Designing an antibody against a DUF6455 protein

The target is a DUF6455 domain-containing protein from Rhodospirillales, possibly just one domain of it.

Target sequence: MYQMFPSGEAPQSPLMREAMKVHGVDGADVPDGLLRLANARCLKCQDADACFAWLTGKSDAGAYRWFCPNAKLFDGLPKTQKH

The binder, an antibody Fv, starts as: VH: QVQLVQSGAEVKKPGSSVKVSCKASGGFSSDDAISWVRQAPGQGLEWMGWITLGNGKTNYAQKFQGRVIITADESSNTAYMELNSLKSEDTAVYYCAKIWIDVAETGGRYSTELKMIWGQGTMVTVSS VL: DIVLTQTPLSLPVSLGDQASISCRSSQSLQISKTLNMLHWYLQKPGQSPKLLIYKASNRASGVPDRFSGSGSGTDFTLKISRVEAEDLGVYFCSQIGFKNSMTFGAGTKLELK

Computed backbone of the complex, before any changes:
């Protein structure tokens, strides 16, 4: 499903949404200020293509910690069960 | 200002253990890894393992699996590397290194800078 | 395990020479078209290693611009445009993160002829 946020509000990055899914992070469990910071980083990330390669399984799973501005956020947040 | 200060040189007998400490004067942060790397005399650098401070997870090089234990004590800002069943081939300088990333903005876009500092090294000599 | 192979193992130079050091990885260190997770260090005699280049081509803070890194995938090069006495020592390449590990090349000793 494809959606655009209302005008005047920054849209959620598709890459951040997918990264949260891969890490098992429910956005409802993340403080709003951290979500906005993380989203801003993803929207303007120089390494968006590296993020995409990681999310699609095209690169080594362990490397993201050393290139992703949000690696600490994803590693430190509570996980949900996904199936 | 962050410095890594390691414990002093040690002389050990074969079969014993050594525990080297690494204290961060500026403290540890949750996004740091503390890596242990050794260098035998006249040789190159050999990764032993690390601990990721955010989740306490350790990873060891296969060569050292079962002999090395890496820990961190956040209350004292000190990491430790313990190597068991020492042999003469374990004679080396043992380094700790703190590895982290900084978020950088260039031209309105975000990237990361890799950052690293190394301790001064601890000579461990294993001799009969 | 990832293996990093450096050539040459010893590189004799005169001051002012250009120097070139190669690092070849047993598997690709390329994450994307512009991102390669290969790093370079200098260890001067009696000192701890120091980071020179990160992500194949980015100079660490305080590193002179006579140092440059290039390459992608499995093949990487460190170049020194004009060697100075302070550049002598052992150069290592490394990777960080792949297979939740860290790996070093065997080193290249840059020394006077």
């Amino acid at each position: 499903m494809y959606q655009m946020f209302p005008s005047g509000e920054a849209p959620q990055s598709p890459l951040m949404r997918e990264a949260m899914k891969v890490h098992g992070v429910d956005g409802a469990d993340v403080p709003d200020g951290l979500l906005r910071l993380a989203n801003a980083r993803c929207l303007k990330c120089q390494d968006a293509d590296a993020c995409f390669a990681w999310l699609t399984g095209k690169s080594d799973a362990g490397a993201y910690r050393w290139f992703c501005p949000n690696a600490k956020l994803f590693d430190g947040l509570p996980k949900t069960q996904k199936h | 200002q962050v410095q890594l200060v390691q414990s002093g040189a040690e002389v050990k007998k074969p079969g014993s253990s050594v525990k080297v400490s690494c204290k961060a004067s500026g403290g540890f942060s949750s996004d740091d890894a503390i890596s242990w790397v050794r260098q035998a005399p006249g040789q190159g650098l050999e990764w032993m393992g690390w601990i990721t401070l955010g989740n306490g997870k350790t990873n060891y090089a296969q060569k050292f699996q079962g002999r090395v234990i890496i820990t961190a004590d956040e209350s004292s800002n000190t990491a430790y590397m313990e190597l068991n069943s020492l042999k003469s081939e374990d004679t080396a300088v043992y380094y700790c290194a703190k590895i982290w990333i900084d978020v950088a903005e260039t031209g309105g876009r975000y990237s990361t800078e890799l950052k690293m500092i190394w301790g001064q090294g601890t000579m461990v000599t294993v001799s009969s | 395990d990832i293996v990093l192979t450096q050539t040459p193992l010893s590189l004799p130079v005169s001051l002012g020479d250009q120097a070139s050091i190669s690092c070849r990885s047993s598997q690709s260190l390329q994450i994307s078209k512009t991102l390669n997770m290969l790093h370079w260090y200098l260890q001067k005699p009696g000192q701890s290693p120091k980071l020179l280049i990160y992500k194949a081509s980015n100079r660490a803070s305080g590193v002179p611009d006579r140092f440059s890194g290039s390459g992608s995938g499995t093949d990487f090069t460190l170049k020194i445009s004009r060697v100075e006495a302070e550049d002598l020592g052992v150069y290592f390449c490394s990777q960080i993160g792949f297979k939740n590990s860290m790996t070093f090349g065997a080193g290249t000793k840059l020394e006077l002829k």

The site joins a helix and loop around Arg41 to Ala50 with a largely helical stretch around Asp60 to Asp75, including the aromatic Trp66 and Phe67. H: and L: mark the antibody's heavy and light chains, each numbered sequentially; unprefixed residues are the target's. All structures and binding changes here are computed, not measured. Each variant is compared with the parent sequence, the best design so far.

Should H:Y110A + L:T34I be avoided? H:Tyr110, in CDR-H3, rests against Arg41 and Lys44 and makes backbone hydrogen bonds with Lys44 and Gln46; L:Thr34 grazes Asp49. Yes, predicted binding drops sharply. No reliable pose emerges. Losing the ring's packing is a plausible cause, though the swaps are not separated.

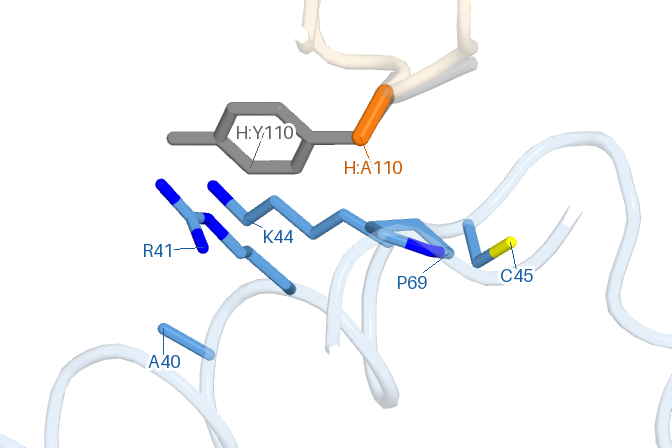
H:Y110A near Arg41 and Lys44, with the old side chain gray, the new one orange and target residues blue. Only one of the repeated predictions is pictured each time, with dashes for its possible hydrogen bonds; a bond that most other predictions lack is treated as absent in the text.

H:R109K: keep or toss? H:Arg109 hydrogen-bonds to the Cys45 backbone and lies against Gln46. Either; predicted binding hardly moves, so the parent stays. Lysine retains the Gln46 packing without the hydrogen bond, suggesting that bond matters little.

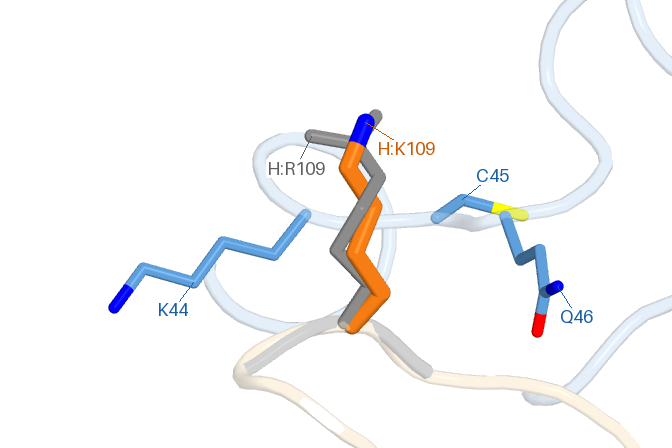
H:R109K beside Lys44, Cys45 and Gln46.

Does H:S111K + L:T34S improve binding? H:Ser111 touches Gln46, while L:Thr34 skims Asp49. No, the prediction is roughly neutral. Lysine still meets Gln46 and L:Ser34 makes no lasting contact, so neither seems to add much.

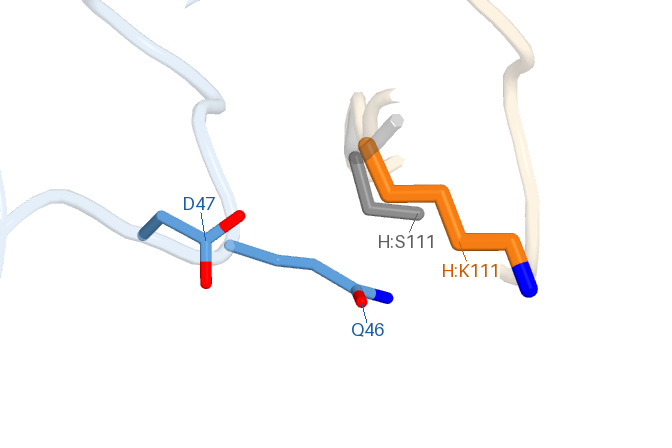
H:S111K beside Gln46 and Asp47.

Should H:I101T be avoided? H:Ile101, in CDR-H3, leans on Trp66. No, it greatly boosts predicted binding and enters the parent sequence. Threonine keeps that packing, and its backbone hydrogen-bonds to Lys72. H:Thr112 shifts its hydrogen bond from the Phe67 backbone to that of Trp66, and the L:Lys33 backbone bonds to Asp49. A smaller, polar side chain may let the loop settle better.

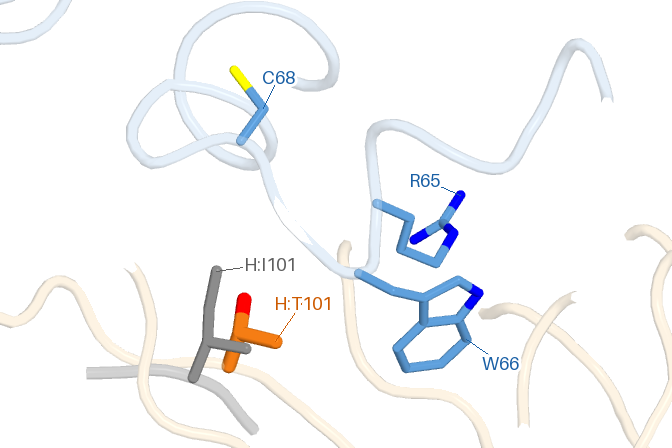
H:I101T near Arg65, Trp66 and Cys68.

Is H:G108S one to keep? H:Gly108 only brushes Lys44. Predicted binding is essentially unaffected, and the swap is left behind. Serine stays just as peripheral.

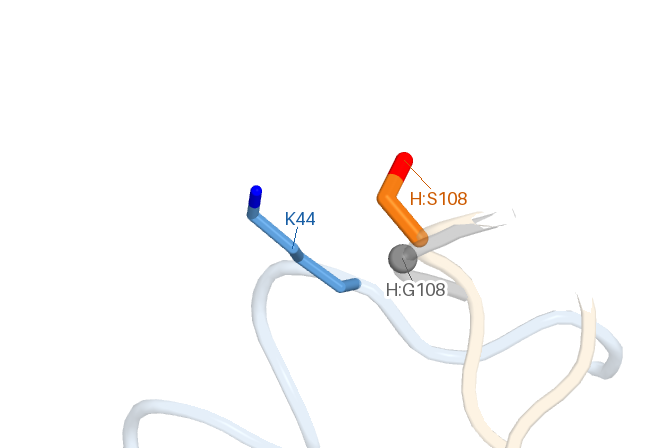
H:G108S near Lys44.

Does H:T101A + H:L114D improve binding? H:Thr101 and H:Leu114 both sit against Trp66, and the former's backbone bonds to Lys72. No, predicted binding is far worse. The complex has no dependable pose. Trimming one of the tryptophan's neighbours and charging another probably spoils its nonpolar surroundings, though either swap could dominate.

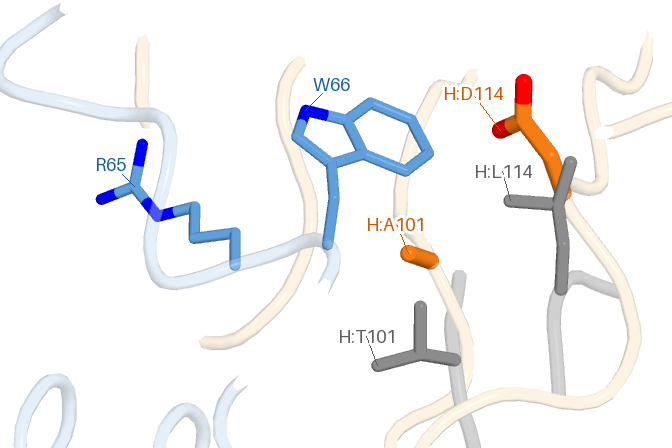
H:T101A + H:L114D near Arg65 and Trp66.

Should L:I96F be avoided? L:Ile96, in CDR-L3, also presses on Trp66. Not necessarily; it is predicted to be neutral and is not adopted. Phenylalanine holds the same contact. A hydrogen bond to Asp60 appears elsewhere while those to Asp49 vanish, perhaps an even trade.

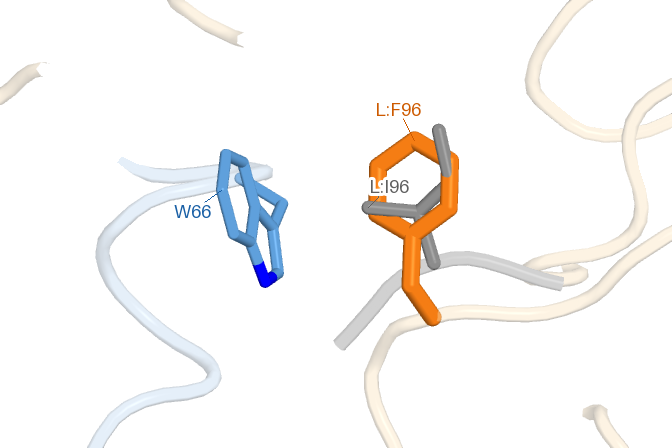
L:I96F against Trp66.

L:K55Y + L:F98E: keep or toss? L:Lys55, in CDR-L2, scarcely reaches Asp47, and L:Phe98 scarcely reaches Asp60. Keep; predicted binding improves, and both join the parent sequence. L:Tyr55 hydrogen-bonds to the Trp66 backbone, while L:Glu98 has no stable contact. H:Thr101 now bonds to the Arg65 backbone, and L:Ser32 switches from Asp49 to Asp47. The tyrosine's reach to the backbone is an attractive explanation, but it is not tested alone.

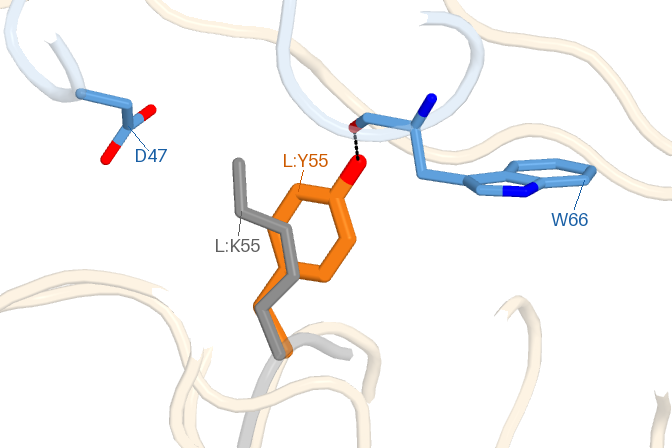
L:K55Y near Asp47 and Trp66.

Does H:D102V improve binding? H:Asp102 is in faint contact with Lys72. No, it is roughly neutral in the prediction, and the parent stands. Valine makes no persistent contact, suggesting the acid contributes little despite the nearby positive charge.

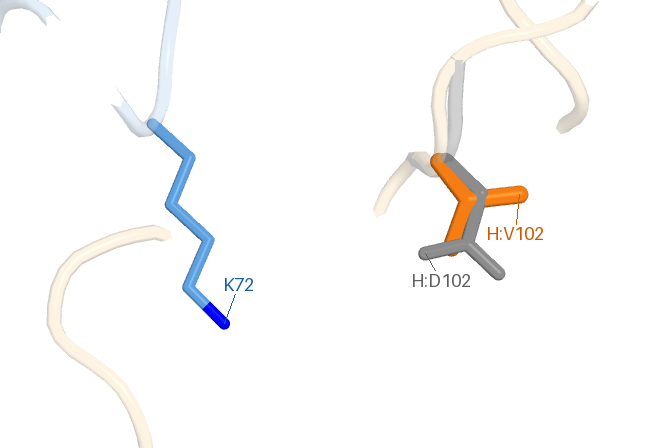
H:D102V near Lys72.

Should H:T101L + L:G97V be avoided? H:Thr101 bonds to the Arg65 backbone and packs against Trp66, which L:Gly97 just grazes. Yes, predicted binding falls steeply. Both new side chains touch Trp66, but the Arg65 bond disappears, and H:Thr112 loses its Trp66 bond and Phe67 packing. Added bulk may displace CDR-H3, which fits threonine's advantage over isoleucine, although the valine could share the blame.

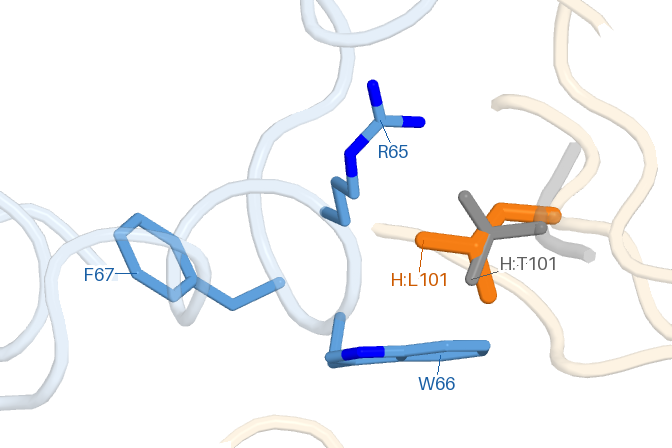
H:T101L near Arg65, Trp66 and Phe67.

Are H:Y110N + L:I31L worth keeping? H:Tyr110 covers Arg41, Lys44 and Pro69 alongside its backbone bonds; L:Ile31, in CDR-L1, touches Ala50 and Phe67. Toss them; predicted binding worsens. Asparagine preserves the backbone bonds but leaves Arg41 and Pro69, and leucine leaves Ala50. Together with the alanine variant, this suggests the ring itself matters, though neither variant isolates it.

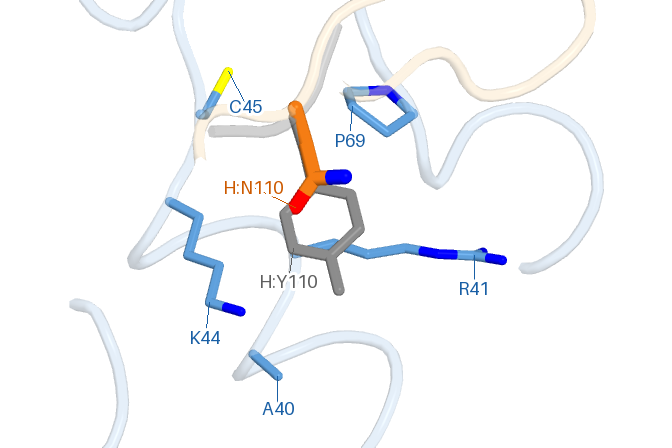
H:Y110N near Arg41, Lys44 and Pro69.

Does H:A33Y + H:R109W improve binding? H:Ala33, in CDR-H1, hardly reaches Trp66; H:Arg109 lies along Lys44 and bonds to the Cys45 backbone. Yes, predicted binding improves, and both enter the parent sequence. H:Tyr33 packs against Arg65 and Trp66, while H:Trp109 gives up the hydrogen bond and spreads over Lys44, Cys45 and Gln46. H:Asp31 gains a salt bridge with Arg65, though it also nears the like-charged Asp75. Broad rings probably cover these surfaces better, but their shares are unknown.

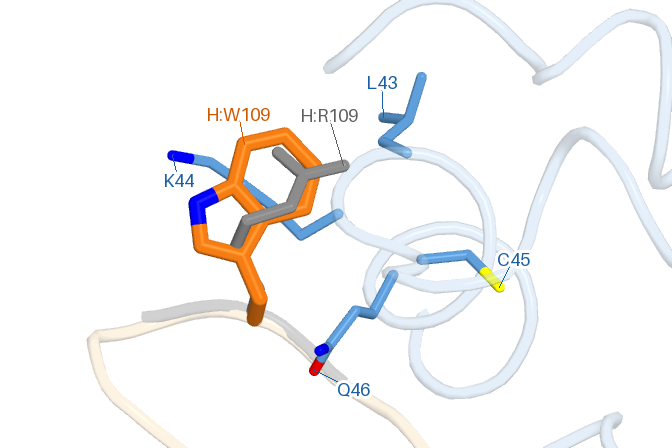
H:R109W beside Lys44, Cys45 and Gln46.

Should L:M37L be avoided? L:Met37 rests on Trp66. Not necessarily; predicted binding is about the same, so methionine stays. Leucine, similar in size and also nonpolar, appears to do the same job.

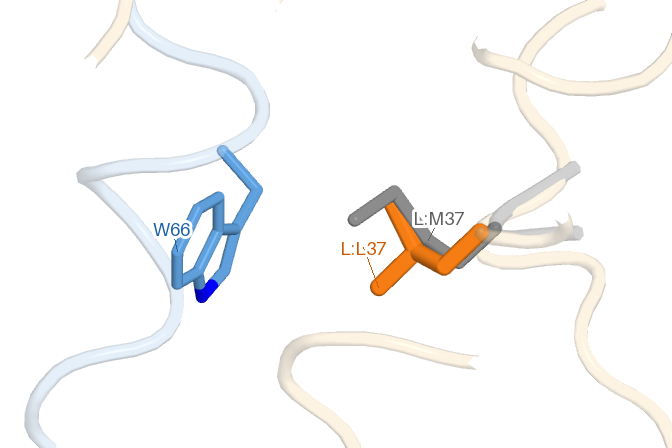
L:M37L against Trp66.

H:G108S + L:S32W: keep or toss? H:Gly108 brushes Lys44; L:Ser32, in CDR-L1, hydrogen-bonds to Asp47 and nestles against it and Ala50. Toss; predicted binding is much worse. H:Ser108 remains peripheral, while tryptophan packs on Asp49 instead, and its loop neighbours lose contacts with Asp47, Asp49 and Phe67. Since H:G108S alone was neutral on an earlier parent, the bulky ring probably pushes CDR-L1 out of place.

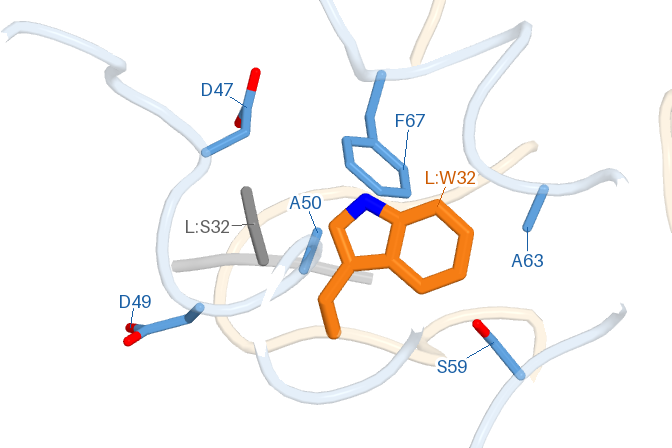
L:S32W near Asp47, Asp49, Ala50 and Phe67.

Does L:S32H + L:N100R improve binding? L:Ser32 holds Asp47 and touches Ala50, while L:Asn100, in CDR-L3, barely meets Asp60. No, it makes predicted binding worse. Arginine forms a salt bridge with Asp60, but histidine sits on Asp49 and Ala50 without the Asp47 bond. L:Ile31 again leaves Phe67, and L:Leu35 leaves Asp47. The echo of the tryptophan variant suggests that crowding here outweighs the new bridge.

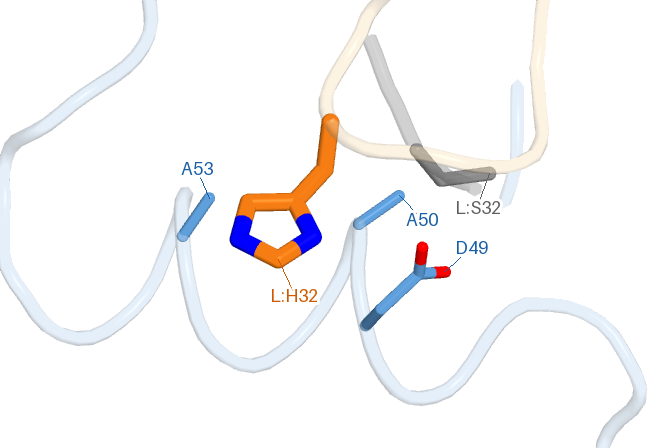
L:S32H near Asp49, Ala50 and Ala53, with the old binder laid onto the new pose.

Should L:L35F be avoided? L:Leu35 lies against Asp47 and Phe67. Not necessarily; the prediction is neutral, and the parent is retained. Phenylalanine also reaches Trp66, but H:Trp50 loses that contact and the hydrogen bonds from H:Thr101 and L:Ser32 go, perhaps cancelling the gain.

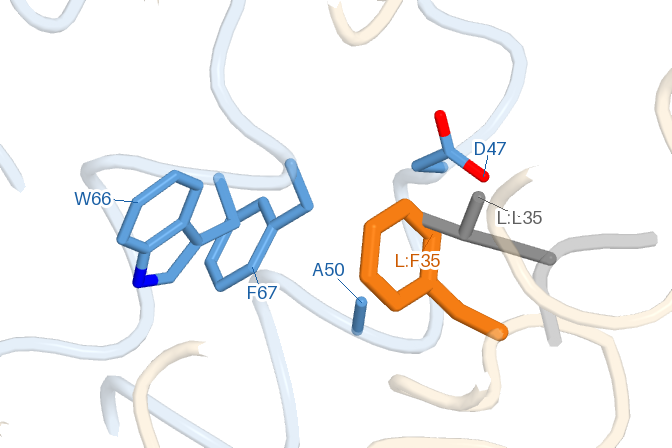
L:L35F near Asp47, Trp66 and Phe67.

The best design overall carries H:A33Y + H:I101T + H:R109W + L:K55Y + L:F98E. It has a confidently modelled interface and is predicted to bind far better than the start.

Final sequence: VH: QVQLVQSGAEVKKPGSSVKVSCKASGGFSSDDYISWVRQAPGQGLEWMGWITLGNGKTNYAQKFQGRVIITADESSNTAYMELNSLKSEDTAVYYCAKIWTDVAETGGWYSTELKMIWGQGTMVTVSS VL: DIVLTQTPLSLPVSLGDQASISCRSSQSLQISKTLNMLHWYLQKPGQSPKLLIYYASNRASGVPDRFSGSGSGTDFTLKISRVEAEDLGVYFCSQIGEKNSMTFGAGTKLELK

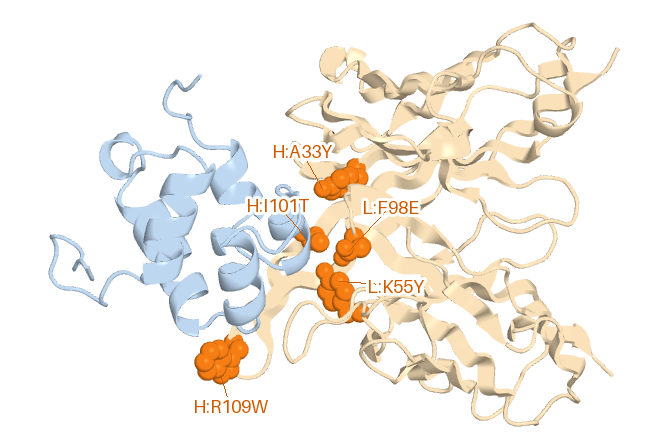
The whole final complex, with the target pale blue, the binder pale orange and side chains that differ from the start as orange spheres.

So what does this target want? The predictions favor surrounding Trp66 with aromatic and aliphatic side chains: H:Tyr33, H:Trp50, H:Ile99, H:Leu114, L:Met37 and L:Ile96, the last two tolerating other nonpolar residues. They favor hydrogen bonds to the Arg65 and Trp66 backbone, from small, polar H:Thr101 and H:Thr112 and from L:Tyr55. Along Arg41 to Gln46 they favor broad rings, H:Trp109 and H:Tyr110, with the latter's backbone paired to the target's. Beside Asp47 they favor a small hydrogen-bonding residue such as L:Ser32.

With the caution that most evidence comes from paired swaps, the predictions argue against shrinking H:Tyr110, charging H:Leu114, enlarging L:Ser32 or crowding H:Thr101 and L:Gly97. The swaps tried at fringe positions such as H:Asp102 and H:Gly108 offer little, and an added contact is no expected gain if it dislodges others.